The starting design was a 119-residue nanobody, modelled against the strands and neighbouring loops of its target, a VOC domain-containing protein.

Target sequence: MNMNYFVVGTNDMRASRAFYDAFFEGAGLQSMSPSDRMTYWLGENFAFAVAIPFDEKPATNGNGTMVGFCVGRDDVERMHRLALELGGTCEGAPGQRGPKFSAYVRDLDGNKLCLSD

Starting nanobody: DVQLVESGGGLVQAGGSLRLSCAASGFTLSDNNMYWGRQAPGKGREWVSGIFVLEGEIAYASSVKGRFTISRDNAKNTLYLQMNNLKPEDTALYYCAKAKGSGFKIVYWGQGTQVTVSS

Predicted structure:
Amino acid sequence: MNMNYFVVGTNDMRASRAFYDAFFEGAGLQSMSPSDRMTYWLGENFAFAVAIPFDEKPATNGNGTMVGFCVGRDDVERMHRLALELGGTCEGAPGQRGPKFSAYVRDLDGNKLCLSD
Amino acid sequence: DVQLVESGGGLVQAGGSLRLSCAASGFTLSDNNMYWGRQAPGKGREWVSGIFVLEGEIAYASSVKGRFTISRDNAKNTLYLQMNNLKPEDTALYYCAKAKGSGFKIVYWGQGTQVTVSS
């Protein structure tokens, strides 16, 4: 069993797409939007997506939910800084946490992301 | 054996049109996420369009949206890319790719067909 894709919610697709297009620049993911409701960032092995909720109610970022990305050590620092520059929020500066070098941010909708090596 | 064979490339003037075909064998096209990609000279690969098993969703790269149309003919097991209003920056080797079923893992790549757009 493998993780196929993961979807987080957004309340502003245009702003969220601009955030993630820049955030994933150089990380090997390319965006594709099948509609105004959903945008994928496609890799060769998985996809990350943002969506306006299907039930048309406001998106929420579920307490305790987090999406983790495995990246290179230099990308942990680079992408954390980039997320903040793009209007995201710091939830944990780059640093060693046990065996992993990791950082934590929230996107424009408050969805929590982890970047670790 | 799974095979993906692209055709329909060629030399075309800017503003022109081409229709690419990807003949698939060894699997059912409609059971798999399928993509068109391209690689321009001196550039990395990029996805151009995708057609997804789940609900038949279709997506395009922003650079081609409104100009390119992905489609398939299930009876012929063939994927198409209609390319209209072609620009010199569309010059690339165009290839189709097959994911594993409705997943996002790419498991087969075609050899590609060259599209050259002159100004």

Residues are numbered sequentially along each chain, not by an antibody scheme. From the binder's CDR3 loop, Phe104 reached into a largely hydrophobic patch, while Ile106 and framework residue Trp109 leaned on target Glu44. In CDR2, Phe52, Glu57 and Ala59 together covered target Met32 to Pro34 and Tyr40. Framework Trp47 lay against target Gln30, Met32 and Leu42, and Tyr35 of CDR1 also met that leucine.

All structures and outcomes here are a model's predictions, plausible but untested by experiment. Each step edited the best design so far, called the parent sequence.

## Step 1: F104N

Seemingly, F104N lowered the predicted affinity relative to the starting design. The binder's Phe104 had nestled among target Asn4, Tyr5, Tyr40, Leu42, Phe46 and Ala47, with a backbone hydrogen bond to Asn4. With asparagine, the model could not place the binder reliably. A small polar amide probably made a poor substitute for a ring in such greasy surroundings.

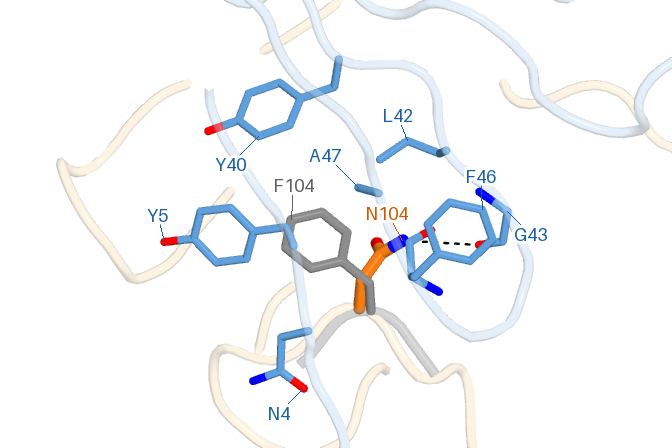
F104N near target Tyr5, Tyr40, Leu42 and Phe46, with the old side chain gray, the new one orange and target residues blue. Here and below, any dashes link polar atoms that lie close in one sampled model; a bond that most other predictions lack is treated as absent in the text.

## Step 2: A59V

Per the model, binding moved sharply upward after A59V. In CDR2, alanine had touched target Met32, Ser33 and Pro34. Valine rested on Met32 and Pro34, and its neighbours gained packing: binder Phe52 against target Leu42, and binder Glu57 against target Tyr40. The extra methyl groups may have given a snugger fit on this nonpolar surface. The variant became the parent sequence.

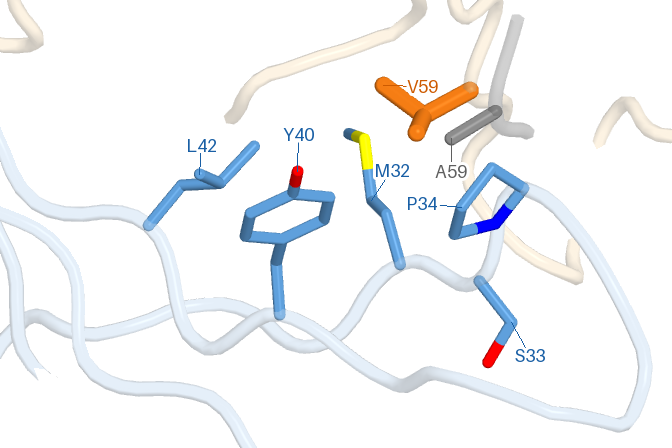
A59V beside target Met32, Ser33 and Pro34.

## Step 3: V59T

V59T was likely a major setback for predicted binding. Where the binder's valine had sat on target Met32 and Pro34, threonine yielded no dependable arrangement. The two side chains have nearly the same shape, which suggests that the trouble lay in pressing a hydroxyl against nonpolar neighbours.

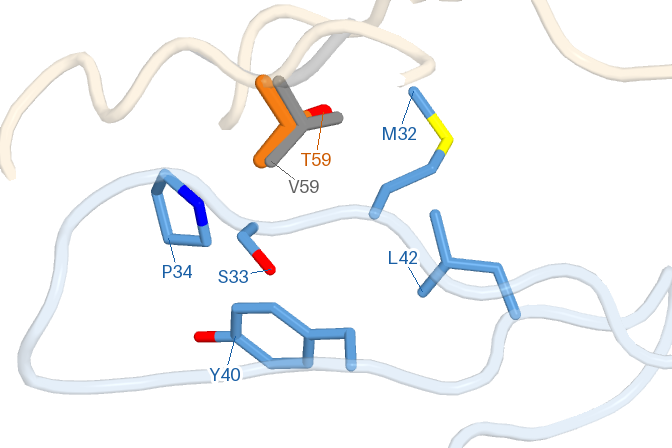
V59T with target Met32, Pro34 and Tyr40.

## Step 4: I106H

Taken on its own, I106H appeared to disfavor modelled binding strongly. Ile106 in CDR3 had lain against target Glu44, their backbones joined by a hydrogen bond. Histidine left the binder's placement uncertain. Isoleucine's branched side chain favors an extended backbone and may have supported that pairing.

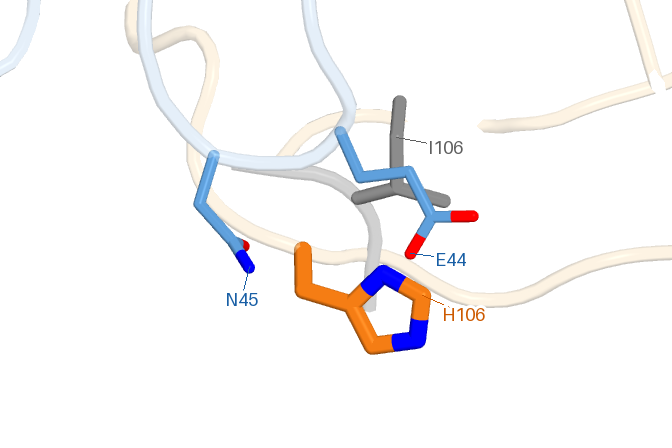
I106H next to target Glu44 and Asn45.

## Step 5: E57T and I106L

The variant with E57T and I106L would presumably bind far more weakly than the parent sequence, the model predicted. Binder Glu57 had contacted target Pro34 and Tyr40, hydrogen bonding to the tyrosine, while binder Ile106 had paired with target Glu44. No convincing complex emerged afterward. Threonine may have been too short to keep the tyrosine bond, though this step alone could not separate the edits.

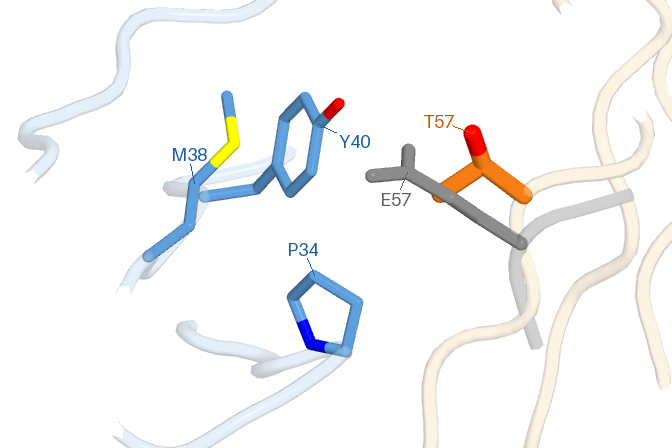
E57T among target Pro34, Met38 and Tyr40.

## Step 6: I106L

The model's output for I106L was impaired binding. Leucine kept both the backbone bond and the packing with target Glu44, but binder Trp109 lost its contact there. At target Leu42, binder Tyr35 took over from Phe52. Even a shifted branch point apparently disturbed the fit. The loss was milder than in step 5, implying that E57T had done harm of its own.

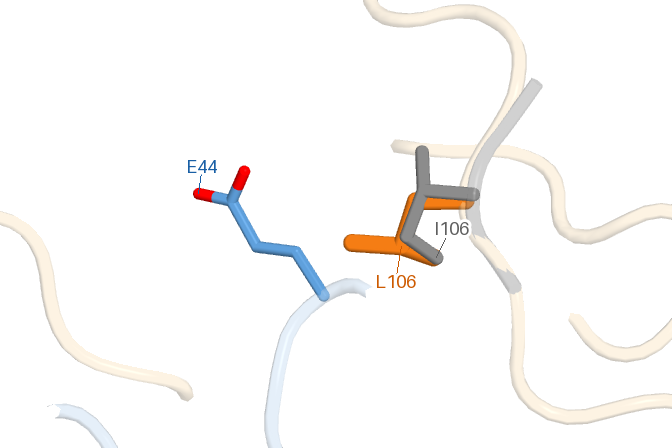
I106L against target Glu44.

## Step 7: F104M

The F104M variant's computed affinity seemed lower than that of the parent sequence. Methionine still reached target Asn4, Tyr5, Phe46 and Ala47, but gave up Tyr40, Leu42 and the hydrogen bond to Asn4. Binder Phe52 and Lys105 also lost contacts, although binder Tyr60 gained a backbone bond with target Ser33. A flexible hydrophobic chain probably could not span the patch as the ring had.

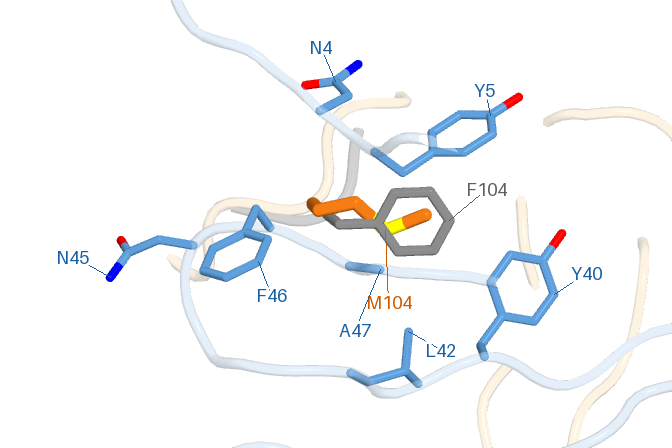
F104M with target Asn4, Tyr5, Tyr40, Leu42 and Phe46.

## Step 8: Y35L and I106Y

After Y35L and I106Y together, modelled binding moved downward. In CDR1, Leu35 only grazed target Leu42, as tyrosine had in the parent sequence. Binder Tyr106 preserved the interactions with target Glu44, and Phe104 gained a backbone bond to target Phe46. Yet binder Trp109 again came away from Glu44, a possible cost shared with step 6. Neither edit could be blamed alone.

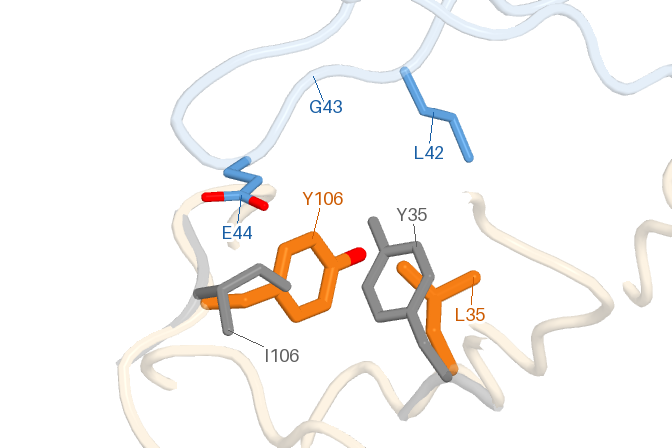
Y35L and I106Y around target Leu42, Gly43 and Glu44.

## Step 9: F104P and K105Y

Pairing F104P with K105Y was likely a severe setback, as computed. The edits replaced the binder's Phe104 ring and the lysine that had rested on target Asn45, and the model found no trustworthy fit. Proline covers little surface and constrains the backbone, so it was a plausible culprit, but the tyrosine's share remained unknown.

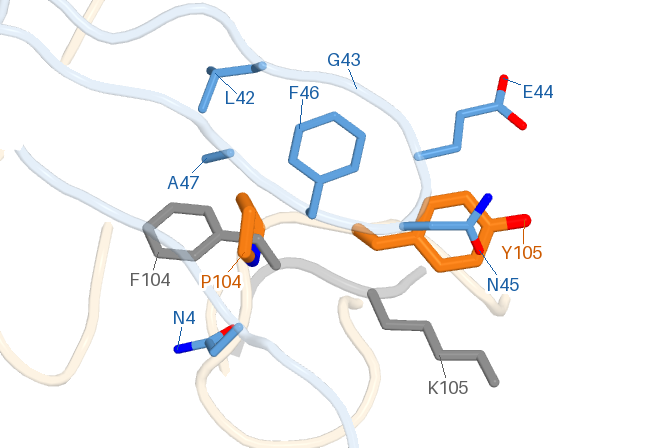
F104P and K105Y, laid onto the earlier design's pose, near target Asn4, Leu42, Asn45 and Phe46.

## Step 10: I58R

By itself, I58R appeared to disfavor binding in the model. This CDR2 position only brushed target Ser33 and Pro34, whether it held isoleucine or arginine. The contacts did not explain the decline.

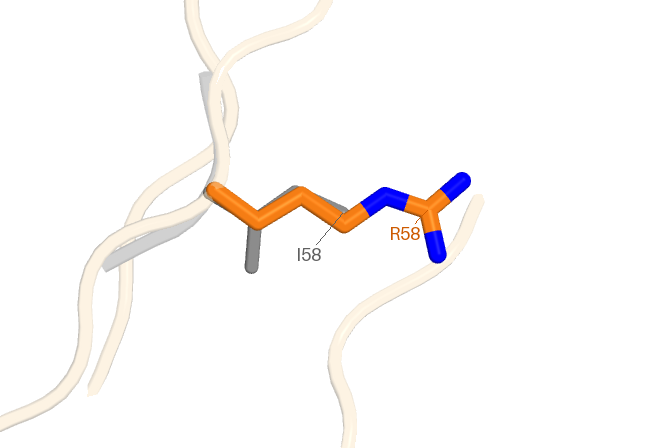
I58R, with no target residue near enough to be drawn.

## Step 11: I58R and G103T

With I58R and G103T, binding was expected to be about on par with the parent sequence. Binder Arg58 stayed peripheral, but Thr103 in CDR3 settled against target Asn4, which glycine had scarcely reached. Binder Tyr35 gained contact with target Met32, and Tyr60 formed its backbone bond with target Ser33. Set beside step 10, this suggested that G103T offset the arginine's cost. The parent sequence still carried only A59V.

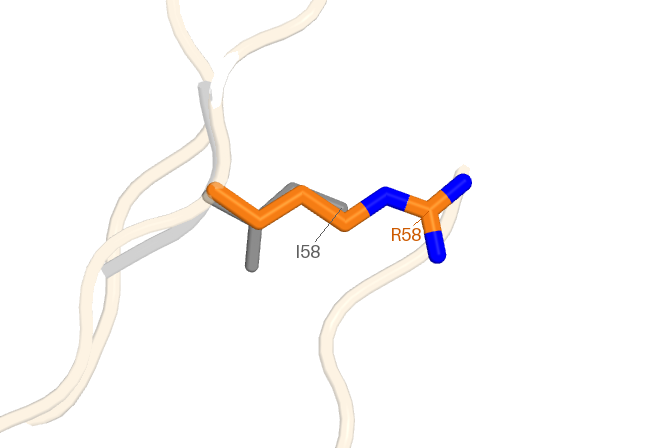
I58R in the double variant, with no target residue within drawing range.

## Step 12: Y35H and V59T

For Y35H with V59T, the model returned greatly impaired binding. Binder Tyr35 had only skimmed target Leu42, whereas Val59 had sat on target Met32 and Pro34. The variant had no reliable placement. V59T alone had behaved similarly, so the histidine's effect could not be read.

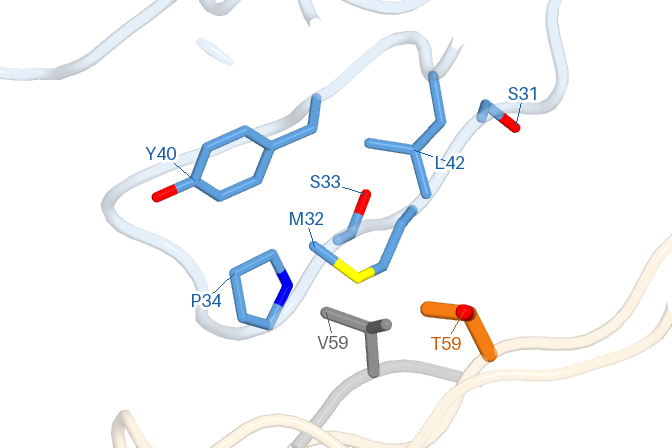
V59T alongside target Ser31 to Pro34.

## Step 13: S102N and F104M

Seemingly, S102N with F104M left predicted affinity far below that of the parent sequence. Binder Met104 retained only target Asn4, Tyr5 and Phe46 as packing partners, and the changes elsewhere echoed step 7. CDR3 position 102 hardly met target Asn4 before or after. The steeper fall than with F104M alone suggested an indirect cost from S102N, perhaps through loop shape.

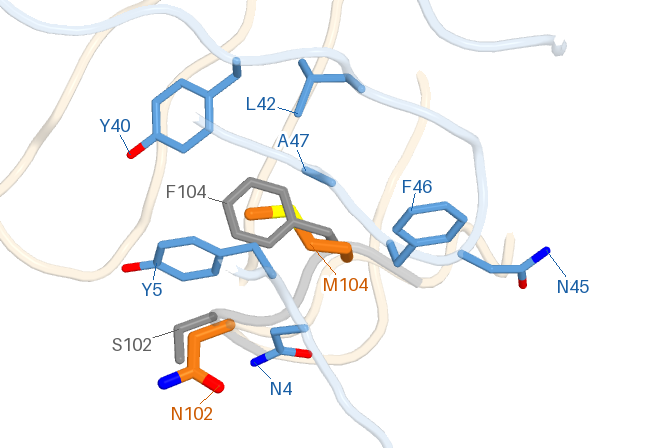
S102N and F104M near target Asn4, Tyr5 and Phe46.

## Step 14: F104T and I106H

Per the model, binding moved steeply downward after F104T and I106H. The original CDR3 residues had held the target's hydrophobic patch and Glu44, and without them the binder's position was unresolved. I106H had been very damaging alone, so threonine's contribution was unclear.

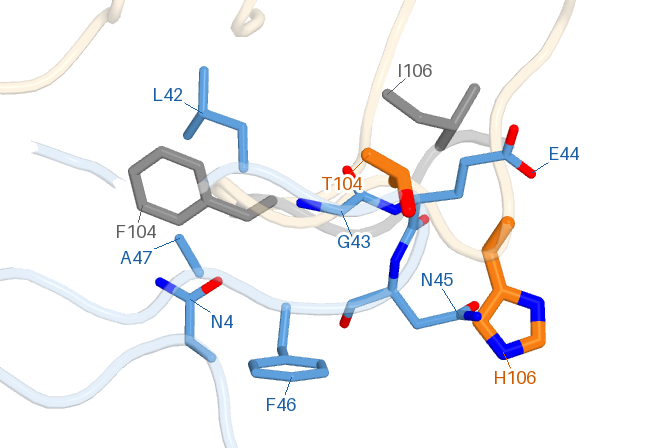
F104T and I106H, laid onto the earlier design's pose, beside target Leu42, Glu44 and Phe46.

## Step 15: E55Q and G103T

E55Q with G103T was likely an improvement in predicted binding. In CDR2, Glu55 had made no consistent contact, while glutamine lightly touched target Tyr5 and Tyr40. Binder Thr103 again leaned on target Asn4, and Tyr35 and Tyr60 repeated their gains from step 11, though Lys105 let go of target Asn45. That earlier step supported a role for threonine, but removing a charge near the tyrosines may also have helped. Both edits joined the parent sequence.

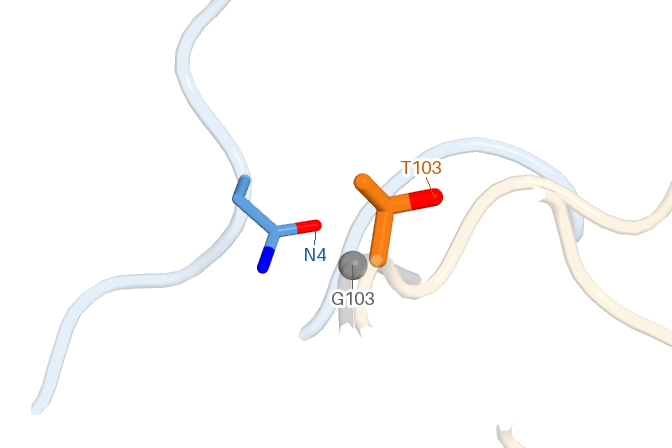
G103T beside target Asn4.

## Step 16: I58F

Taken on its own, I58F appeared to favor modelled binding. Like isoleucine, phenylalanine made only glancing contact with target Ser33 and Pro34, while over in CDR3, Lys105 regained target Asn45. The local contacts offered no clear reason for the gain. The edit was kept.

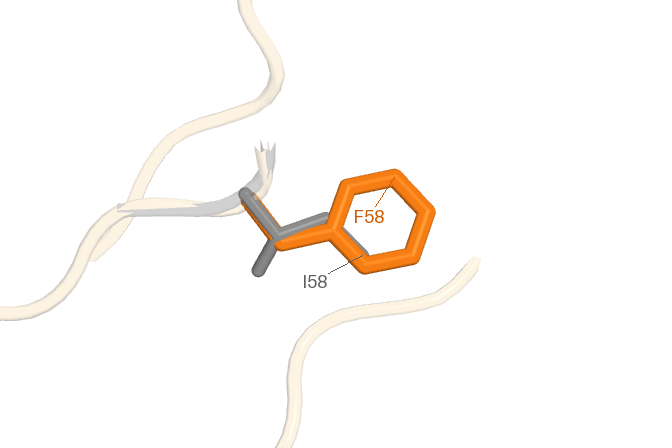
I58F, with no target residue close enough to appear.

## The resulting design

The best design overall combined E55Q, I58F, A59V and G103T, and was predicted to bind far better than the start.

Final nanobody: DVQLVESGGGLVQAGGSLRLSCAASGFTLSDNNMYWGRQAPGKGREWVSGIFVLQGEFVYASSVKGRFTISRDNAKNTLYLQMNNLKPEDTALYYCAKAKGSTFKIVYWGQGTQVTVSS

Its confidently modelled interface drew on the framework as well as the loops. Binder Arg45 and Trp47 made backbone hydrogen bonds to target Gln30, Tyr60 paired with target Ser33, and Lys65 formed a salt bridge with target Asp36.

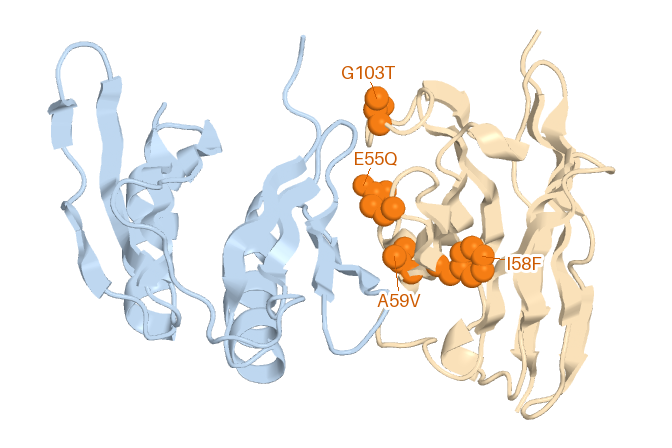
The final complex, with the target pale blue, the binder pale orange and side chains that differ from the start as orange spheres.

## What this target wants

The predictions favor two hydrophobic anchors on the binder. One is phenylalanine at 104, spanning the patch around target Tyr5, Tyr40, Leu42 and Phe46. The other is valine at 59, on target Met32 and Pro34. Binder Trp47 and Phe52 supplied aromatic packing nearby, though neither was varied.

Around those anchors, the model favors keeping Glu57, which hydrogen bonded to target Tyr40, and Ile106, although its contact with target Glu44 was not prominent in the final complex. At the binder's rim, it prefers Thr103 together with Gln55, and phenylalanine at 58.

The predictions argue against polar residues at either anchor, even one as close in shape as threonine is to valine. They also discourage histidine at 106, arginine at 58, and swaps that merely look conservative: methionine at 104 and leucine at 106 kept the hydrophobic character, but apparently not the shape this surface suited.